Biochemist: How does a small helical binder grip a site where greasy aromatic and methionine side chains lie among acidic, polar loops? The target is an SRPBCC domain-containing protein from Bacillales, and the binder has 78 residues.

Target sequence: MSKMISKTDGNILILEREFNAPKDLVFNAFSKPEQLTQWWGPSGWVLTSCSLNFTVDGTWYYCTKCTDINQGDFYGIESWGIGVYTEIIEGEKIVYTDYFSNAHGNESDKMPSTKITLTFEEIGGKTKLINRAEYGSAEALKTVLEMGVEQGISETWDRLDNHLDAIRKQ

Starting binder: QRRRERRRMIRGIVKLVREEMPDVLEEMSEELGIDLSALSDEELEEVIEEHLKDFLAMIIGGPRGFSVEILRRYFRRR

Predicted complex (target, then binder):
């Protein structure tokens, strides 16, 4: 099982991990709503709503809910977001801006947004996934690092790895 | 124990939103129709306690990533 590599560049968080799957399988895990619902979220959180229009200017309207009673005051919390796709290169690249939202589909104009660039590079039948997350400032990035963003994404990508493994073995 | 941990977390949230996440205060001010930035710390603690899940969702939400265990340790040390 490959480890996630994390590095920063100013206000950008760069996360990399190799997955034991061809790039089309890894890409489809991000582009197909029926797959996203199987793996998205850190441990104890599930994607309970996933409305995806996967095209440039399309949106990903989603809810991630804590279903783990052992997480205390977080149990039952719903976190809504809207991704707006700005670039899609099939099998190679996905760019979207991720906004905070509410349960009525209204994206926040007060909360910060994060620009996400995913690239998929196939090497020897495996896929190197690179996630570049651009925050509003280096200070904003420092705050989310202190809150454990690397751990949360590492858990999410462990679930992605398990999902891909299950697909390949069927 | 759980009540004491909760009060400590709420005090930590006040510090976090005032110092590092004023956007959360702006969003909740709009939703509640109250200028939360004008409240005393004690008054803001009461609002946060009443709306704790909404505040937590904004603090940990998707654009910021998710790690509830690390967030709990973060608040304990503050």
């Amino acid at each position: 099982m490959s480890k996630m590599i994390s590095k920063t560049d100013g206000n950008i968080l760069i996360l990399e991990r190799e997955f034991n799957a061809p790039k089309d399988l890894v890409f489809n895990a991000f582009s197909k709503p029926e797959q996203l619902t199987q793996w998205w979220g850190p441990s104890g959180w599930v994607l309970t709503s996933c409305s995806l229009n996967f095209t440039v200017d399309g949106t990903w309207y989603y809810c991630t809910k804590c279903t783990d009673i052992n997480q205390g005051d977080f149990y039952g919390i719903e976190s809504w977001g809207i991704g707006v796709y700005t670039e899609i290169i099939e099998g190679e690249k996905i760019v979207y801006t991720d906004y905070f939202s509410n349960a009525h589909g209204n994206e926040s104009d007060k909360m910060p947004s994060t620009k996400i660039t995913l690239t998929f590079e196939e090497i020897g039948g495996k896929t190197k996934l690179i996630n570049r997350a651009e925050y509003g400032s280096a200070e904003a990035l420092k705050t989310v690092l202190e809150m454990g963003v690397e751990q949360g994404i590492s858990e999410t990508w462990d679930r992605l790895d398990n999902h891909l493994d299950a697909i390949r073995k069927q | 124990q759980r009540r004491r941990e909760r009060r400590r977390m709420i005090r930590g949230i006040v510090k976090l939103v005032r110092e590092e996440m004023p956007d959360v205060l702006e969003e909740m001010s709009e939703e509640l129709g109250i200028d939360l930035s004008a409240l005393s710390d004690e008054e803001l603690e009461e609002v946060i306690e009443e709306h704790l899940k909404d505040f937590l969702a904004m603090i940990i939400g998707g654009p910021r990533g998710f790690s509830v265990e690390i967030l709990r340790r973060y608040f304990r040390r503050r």

Structural biologist: It has to cover the nonpolar patches while finding partners for the polar groups around them. Every structure and binding outcome here is a computer prediction, not a measurement.

Biochemist: What does arginine 64 to aspartate do, in the loop between the binder's third and fourth helices?

Structural biologist: It is predicted to strengthen binding, and this mutant becomes the running best. Arginine lies against the target's Phe100, Pro112 and Val144, whereas aspartate meets Ile153, and the binder's Met58 takes over contact with Phe100. A long, positive side chain may fit poorly in these nonpolar surroundings.

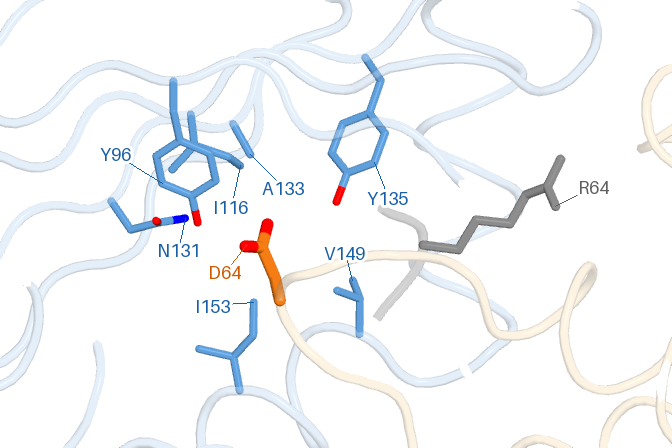
Arginine 64 to aspartate near target Tyr135, Val149 and Ile153, with the old binder overlaid on the new pose, the old side chain gray, the new one orange and target residues blue. The close-ups each come from a single predicted structure, whose polar contacts are dashed; only those that persist from model to model count as bonds in the text.

Biochemist: And isoleucine 70 to glycine, in the fourth helix?

Structural biologist: That comes out ahead in the prediction and joins the running best. Isoleucine rests on the target's Gly148 and Gln151, which glycine only grazes. Meanwhile the binder's Asp64 gains a hydrogen bond to target Tyr135, and its Pro63 reaches Tyr96 and Ile116. Removing bulk probably lets the helix and neighboring loop settle better.

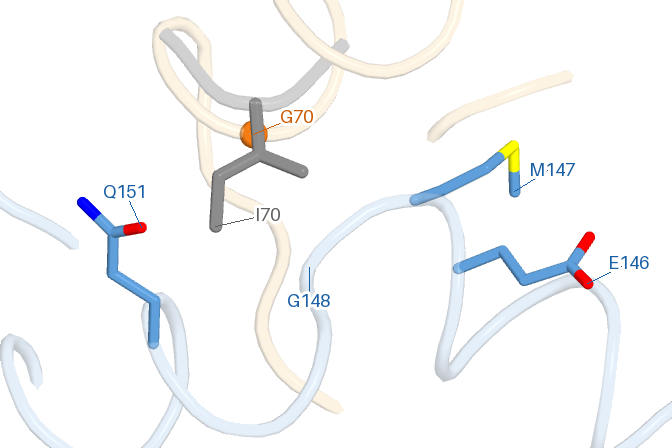
Isoleucine 70 to glycine beside target Glu146, Met147, Gly148 and Gln151.

Biochemist: What about aspartate 64 to glycine?

Structural biologist: It is predicted to be tolerated, with no real change, so aspartate stays. The hydrogen bond to target Tyr135 disappears, and glycine hardly reaches that ring, Val149 or Ile153. This suggests the earlier gain owes more to removing arginine than to adding aspartate.

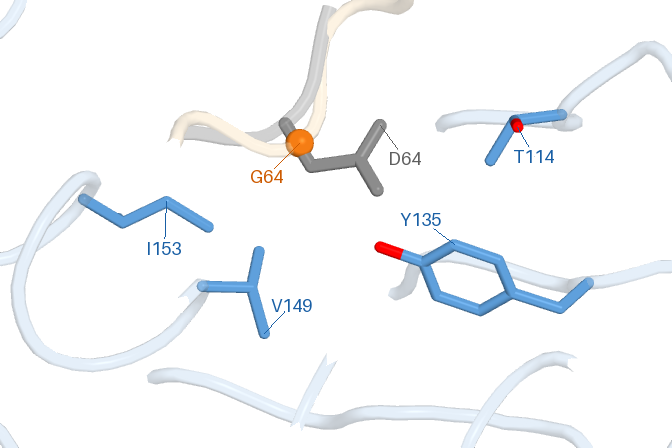
Aspartate 64 to glycine near target Thr114, Tyr135, Val149 and Ile153.

Biochemist: How does isoleucine 59 to alanine fare, in the third helix?

Structural biologist: Predicted binding is far weaker, and isoleucine is kept. It presses against the target's Met147, which alanine's methyl group scarcely reaches. The binder's Pro63 also loses target Tyr96 and Ile116. Its Leu16 picks up Met147, but apparently cannot replace the hydrophobic packing of isoleucine.

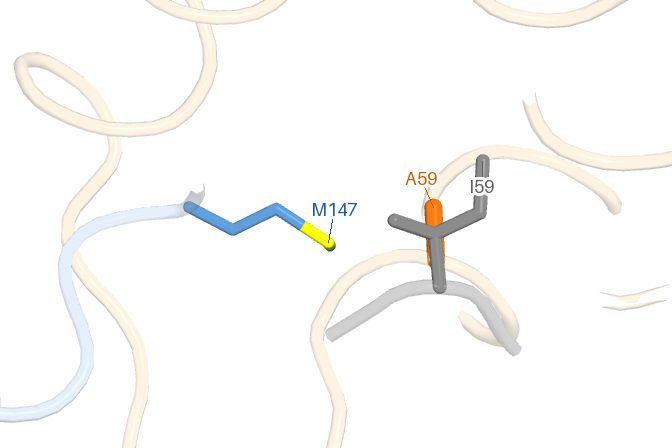
Isoleucine 59 to alanine beside target Met147.

Biochemist: Take aspartate 23 to alanine, in the second helix.

Structural biologist: The prediction is about level, so the running best stands. Aspartate lies along the target's Lys110, Met111 and Pro112, while alanine keeps only Met111. The carboxylate seems to contribute little, even with a lysine nearby.

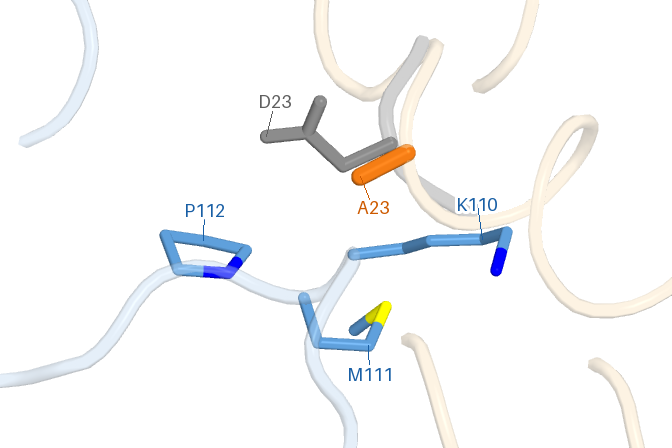
Aspartate 23 to alanine beside target Lys110, Met111 and Pro112.

Biochemist: And glutamate 69 to aspartate, in the fourth helix?

Structural biologist: This substitution is predicted to be neutral and is not adopted. Glutamate hydrogen-bonds to the target's Gln151, and aspartate, a carbon shorter, only brushes it. That particular bond looks dispensable, at least while the charge is preserved.

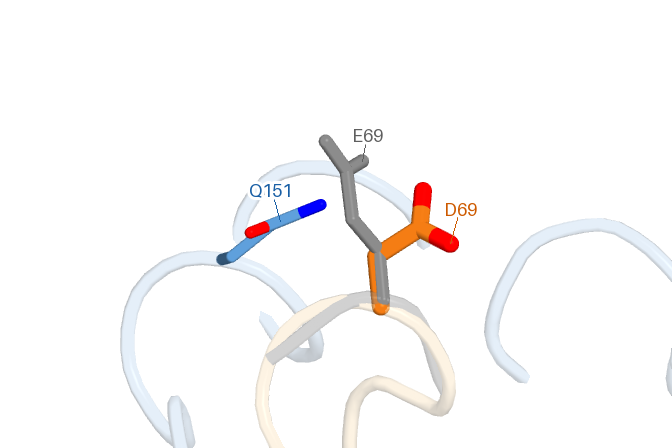
Glutamate 69 to aspartate beside target Gln151.

Biochemist: What happens with methionine 9 to phenylalanine, in the first helix?

Structural biologist: It is expected to hurt, so methionine remains. Methionine fits against the target's Asp73 and Phe74, but the new ring makes little contact with either. A flexible chain can probably follow this loop's surface in a way that a rigid ring cannot.

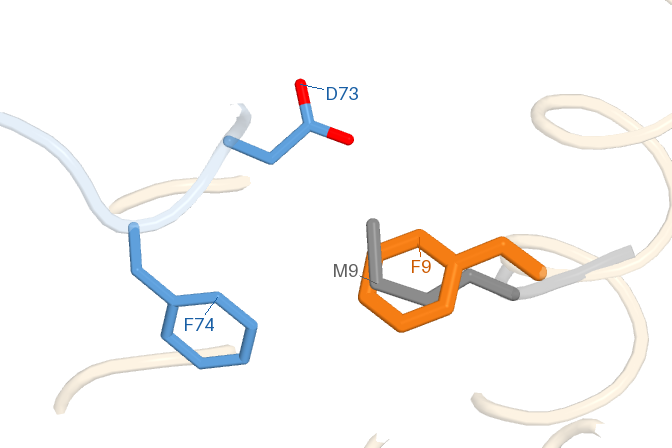
Methionine 9 to phenylalanine beside target Asp73 and Phe74.

Biochemist: What about proline 63 to histidine, in the binder's loop?

Structural biologist: Predicted binding is essentially unchanged, and proline stays. Proline sits on the target's strands at Tyr96, Asp98, Thr114 and Ile116, whereas histidine meets Tyr135 and Val144. The binder's Asp64 loses its hydrogen bond to Tyr135, but its Gly62 backbone gains one to Thr114. The loop seems to trade one arrangement for a comparable one.

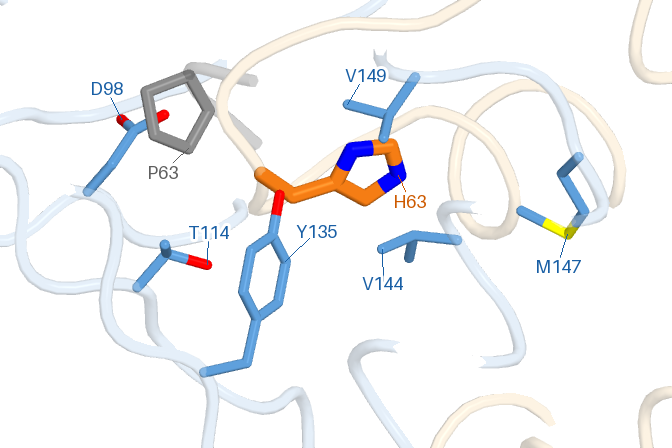
Proline 63 to histidine near target Asp98, Thr114, Tyr135 and Val144, with the old binder overlaid on the new pose.

Biochemist: And arginine 73 to asparagine, in the binder's fourth helix?

Structural biologist: That mutant comes out behind in the prediction and is dropped. Arginine hydrogen-bonds to the target's Gln151, while asparagine finds no lasting partner, probably because it is too short. The binder's loop also loses its bond to target Tyr135 and its contact with Tyr96, so the cost may extend beyond one site.

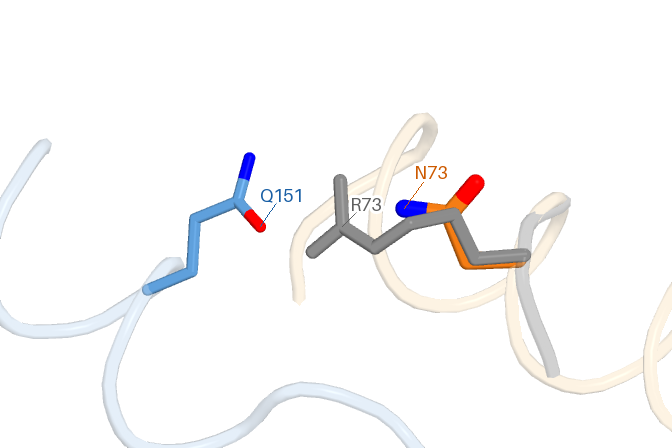
Arginine 73 to asparagine near target Gln151.

Biochemist: How about glutamate 69 to serine?

Structural biologist: It is predicted to weaken binding, so glutamate is retained. In place of glutamate's bond to target Gln151, serine bonds to that residue through its backbone and also to Glu155. Elsewhere, the binder's Ile59 leaves Met147 and its Met9 leaves Phe74. Since aspartate is tolerated here, an acidic side chain may help preserve a pose whose nonpolar contacts outweigh the new hydrogen bonds.

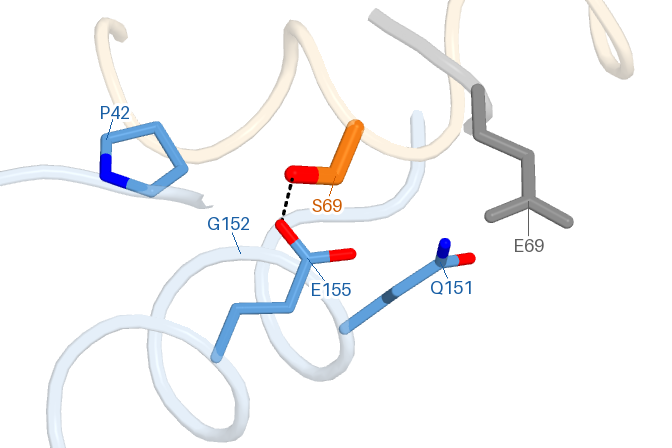
Glutamate 69 to serine near target Pro42, Gln151, Gly152 and Glu155, with the old binder overlaid on the new pose.

Biochemist: What does glycine 70 to asparagine do?

Structural biologist: It is predicted to be damaging, and glycine stays. Asparagine pushes against the target's Gly148, which glycine merely skims. The binder's Ser67 swaps its hydrogen bond to Gln151 for a backbone bond to Met147. With both isoleucine and asparagine trailing glycine, space is the likely constraint.

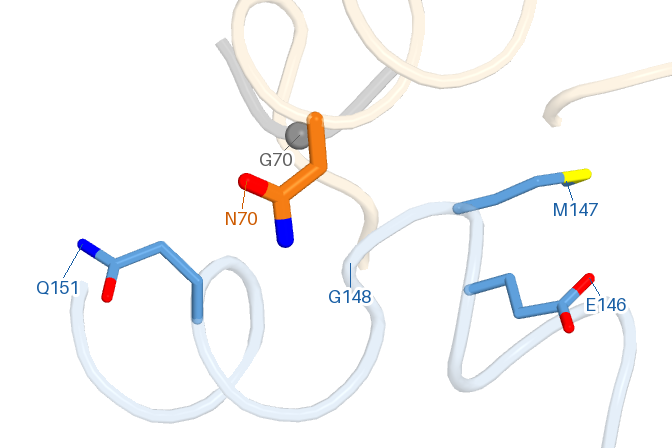
Glycine 70 to asparagine beside target Glu146, Met147, Gly148 and Gln151.

Biochemist: And glutamate 27 to aspartate, in the second helix?

Structural biologist: Predicted binding is weaker, so this is not carried forward. Glutamate hydrogen-bonds to the target's Ser108 and lies on Met111, despite the like charge of Asp109 nearby. Aspartate gives up both interactions and only grazes Ser108 and Lys110. The charge is the same, so reach appears to matter.

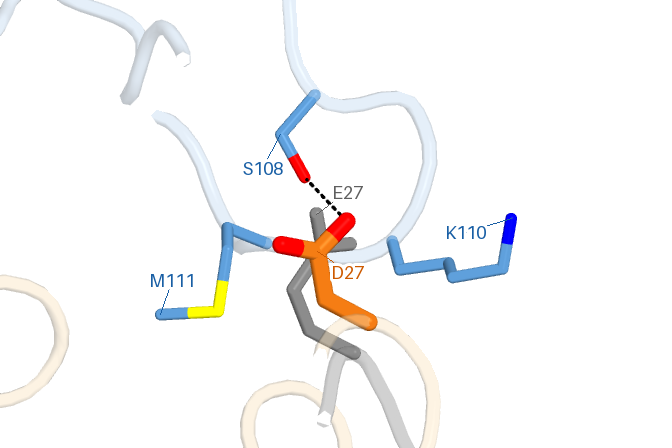
Glutamate 27 to aspartate beside target Ser108, Lys110 and Met111.

Biochemist: What about tyrosine 74 to aspartate, in the binder's fourth helix?

Structural biologist: It is expected neither to help nor to hurt, and tyrosine remains. The ring rests on the target's Glu146 and Met147. Aspartate still touches Met147 but puts a negative charge near Glu146, and the contacts do not explain why that goes unpenalized.

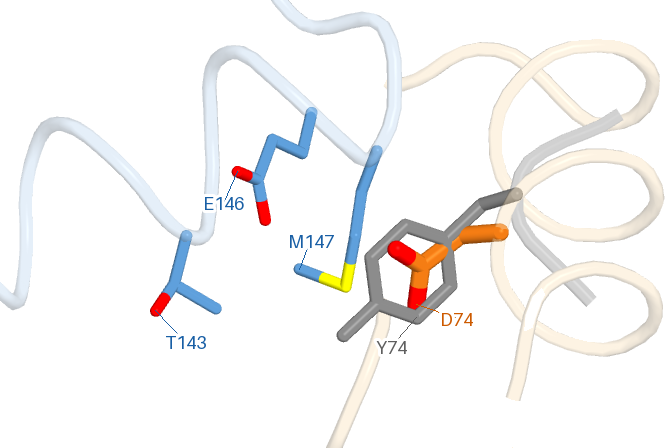
Tyrosine 74 to aspartate beside target Thr143, Glu146 and Met147.

Biochemist: And methionine 21 to phenylalanine, in the loop after the first helix?

Structural biologist: The mutant draws level in the prediction, leaving the running best unchanged. Methionine is only just in touch with the target's Met147, while phenylalanine lies against both it and Thr143. However, the binder's Ile59 loses Met147 and its Pro63 loses Tyr96 and Asp98, so gains and losses may cancel.

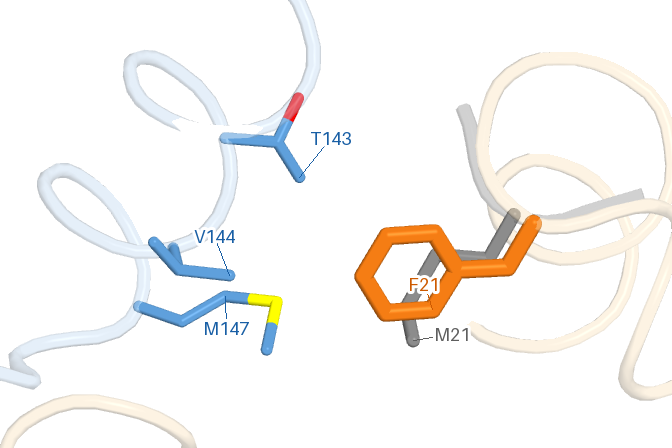
Methionine 21 to phenylalanine beside target Thr143, Val144 and Met147.

Biochemist: How does isoleucine 59 to methionine fare?

Structural biologist: It comes out behind in the prediction, though by less than alanine, and isoleucine stays. Methionine makes only glancing contact with the target's Met147, where isoleucine sits firmly, and the binder's Ile60 loses target Ser79. Hydrophobicity alone seems insufficient, and isoleucine's branched shape probably matters.

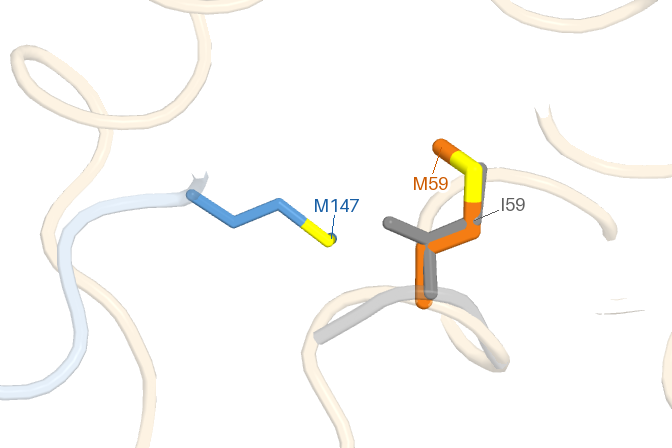
Isoleucine 59 to methionine beside target Met147.

Biochemist: Which design is best overall?

Structural biologist: The one combining arginine 64 to aspartate with isoleucine 70 to glycine. Its predicted binding is far stronger than the starting binder's, and its interface is modelled with confidence.

Final binder: QRRRERRRMIRGIVKLVREEMPDVLEEMSEELGIDLSALSDEELEEVIEEHLKDFLAMIIGGPDGFSVEGLRRYFRRR

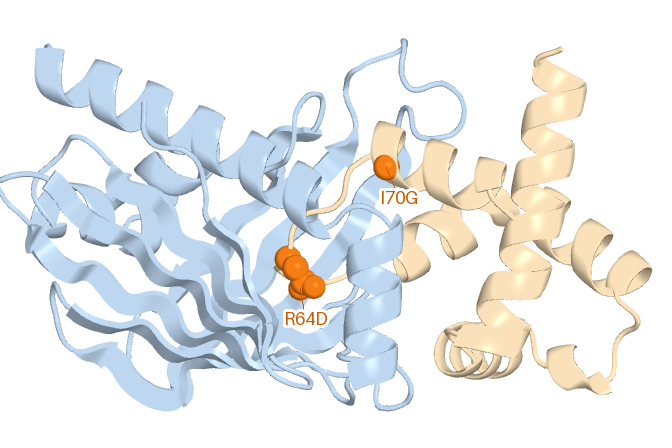
The whole final complex, with the target pale blue, the binder pale orange and the side chains that differ from the start as orange spheres.

Biochemist: So what does this target want from a binder?

Structural biologist: The predictions favor well-fitted nonpolar contacts, with branched Ile59 against the target's Met147 and flexible Met9 against its Asp73 and Phe74. They favor polar side chains long enough to reach their partners, Glu27 to target Ser108 and Arg73 to target Gln151. Binder position 70 does best as glycine, 64 with a small residue, and 69 with an acidic one. Positions 21, 23, 63 and 74 each tolerate the substitution tried.

The modelled interface also has the binder's Leu56, Ile60, Phe66, Val68 and Leu71 covering the surface around target Trp45 and Phe74, with salt bridges from Arg6 to target Asp73, Glu30 to Lys110 and Arg78 to Glu146, though none of these positions is varied.

The predictions argue against bulk at 70, arginine at 64, phenylalanine at 9, serine at 69, shorter side chains at 27 and 73, and above all shrinking Ile59 to alanine.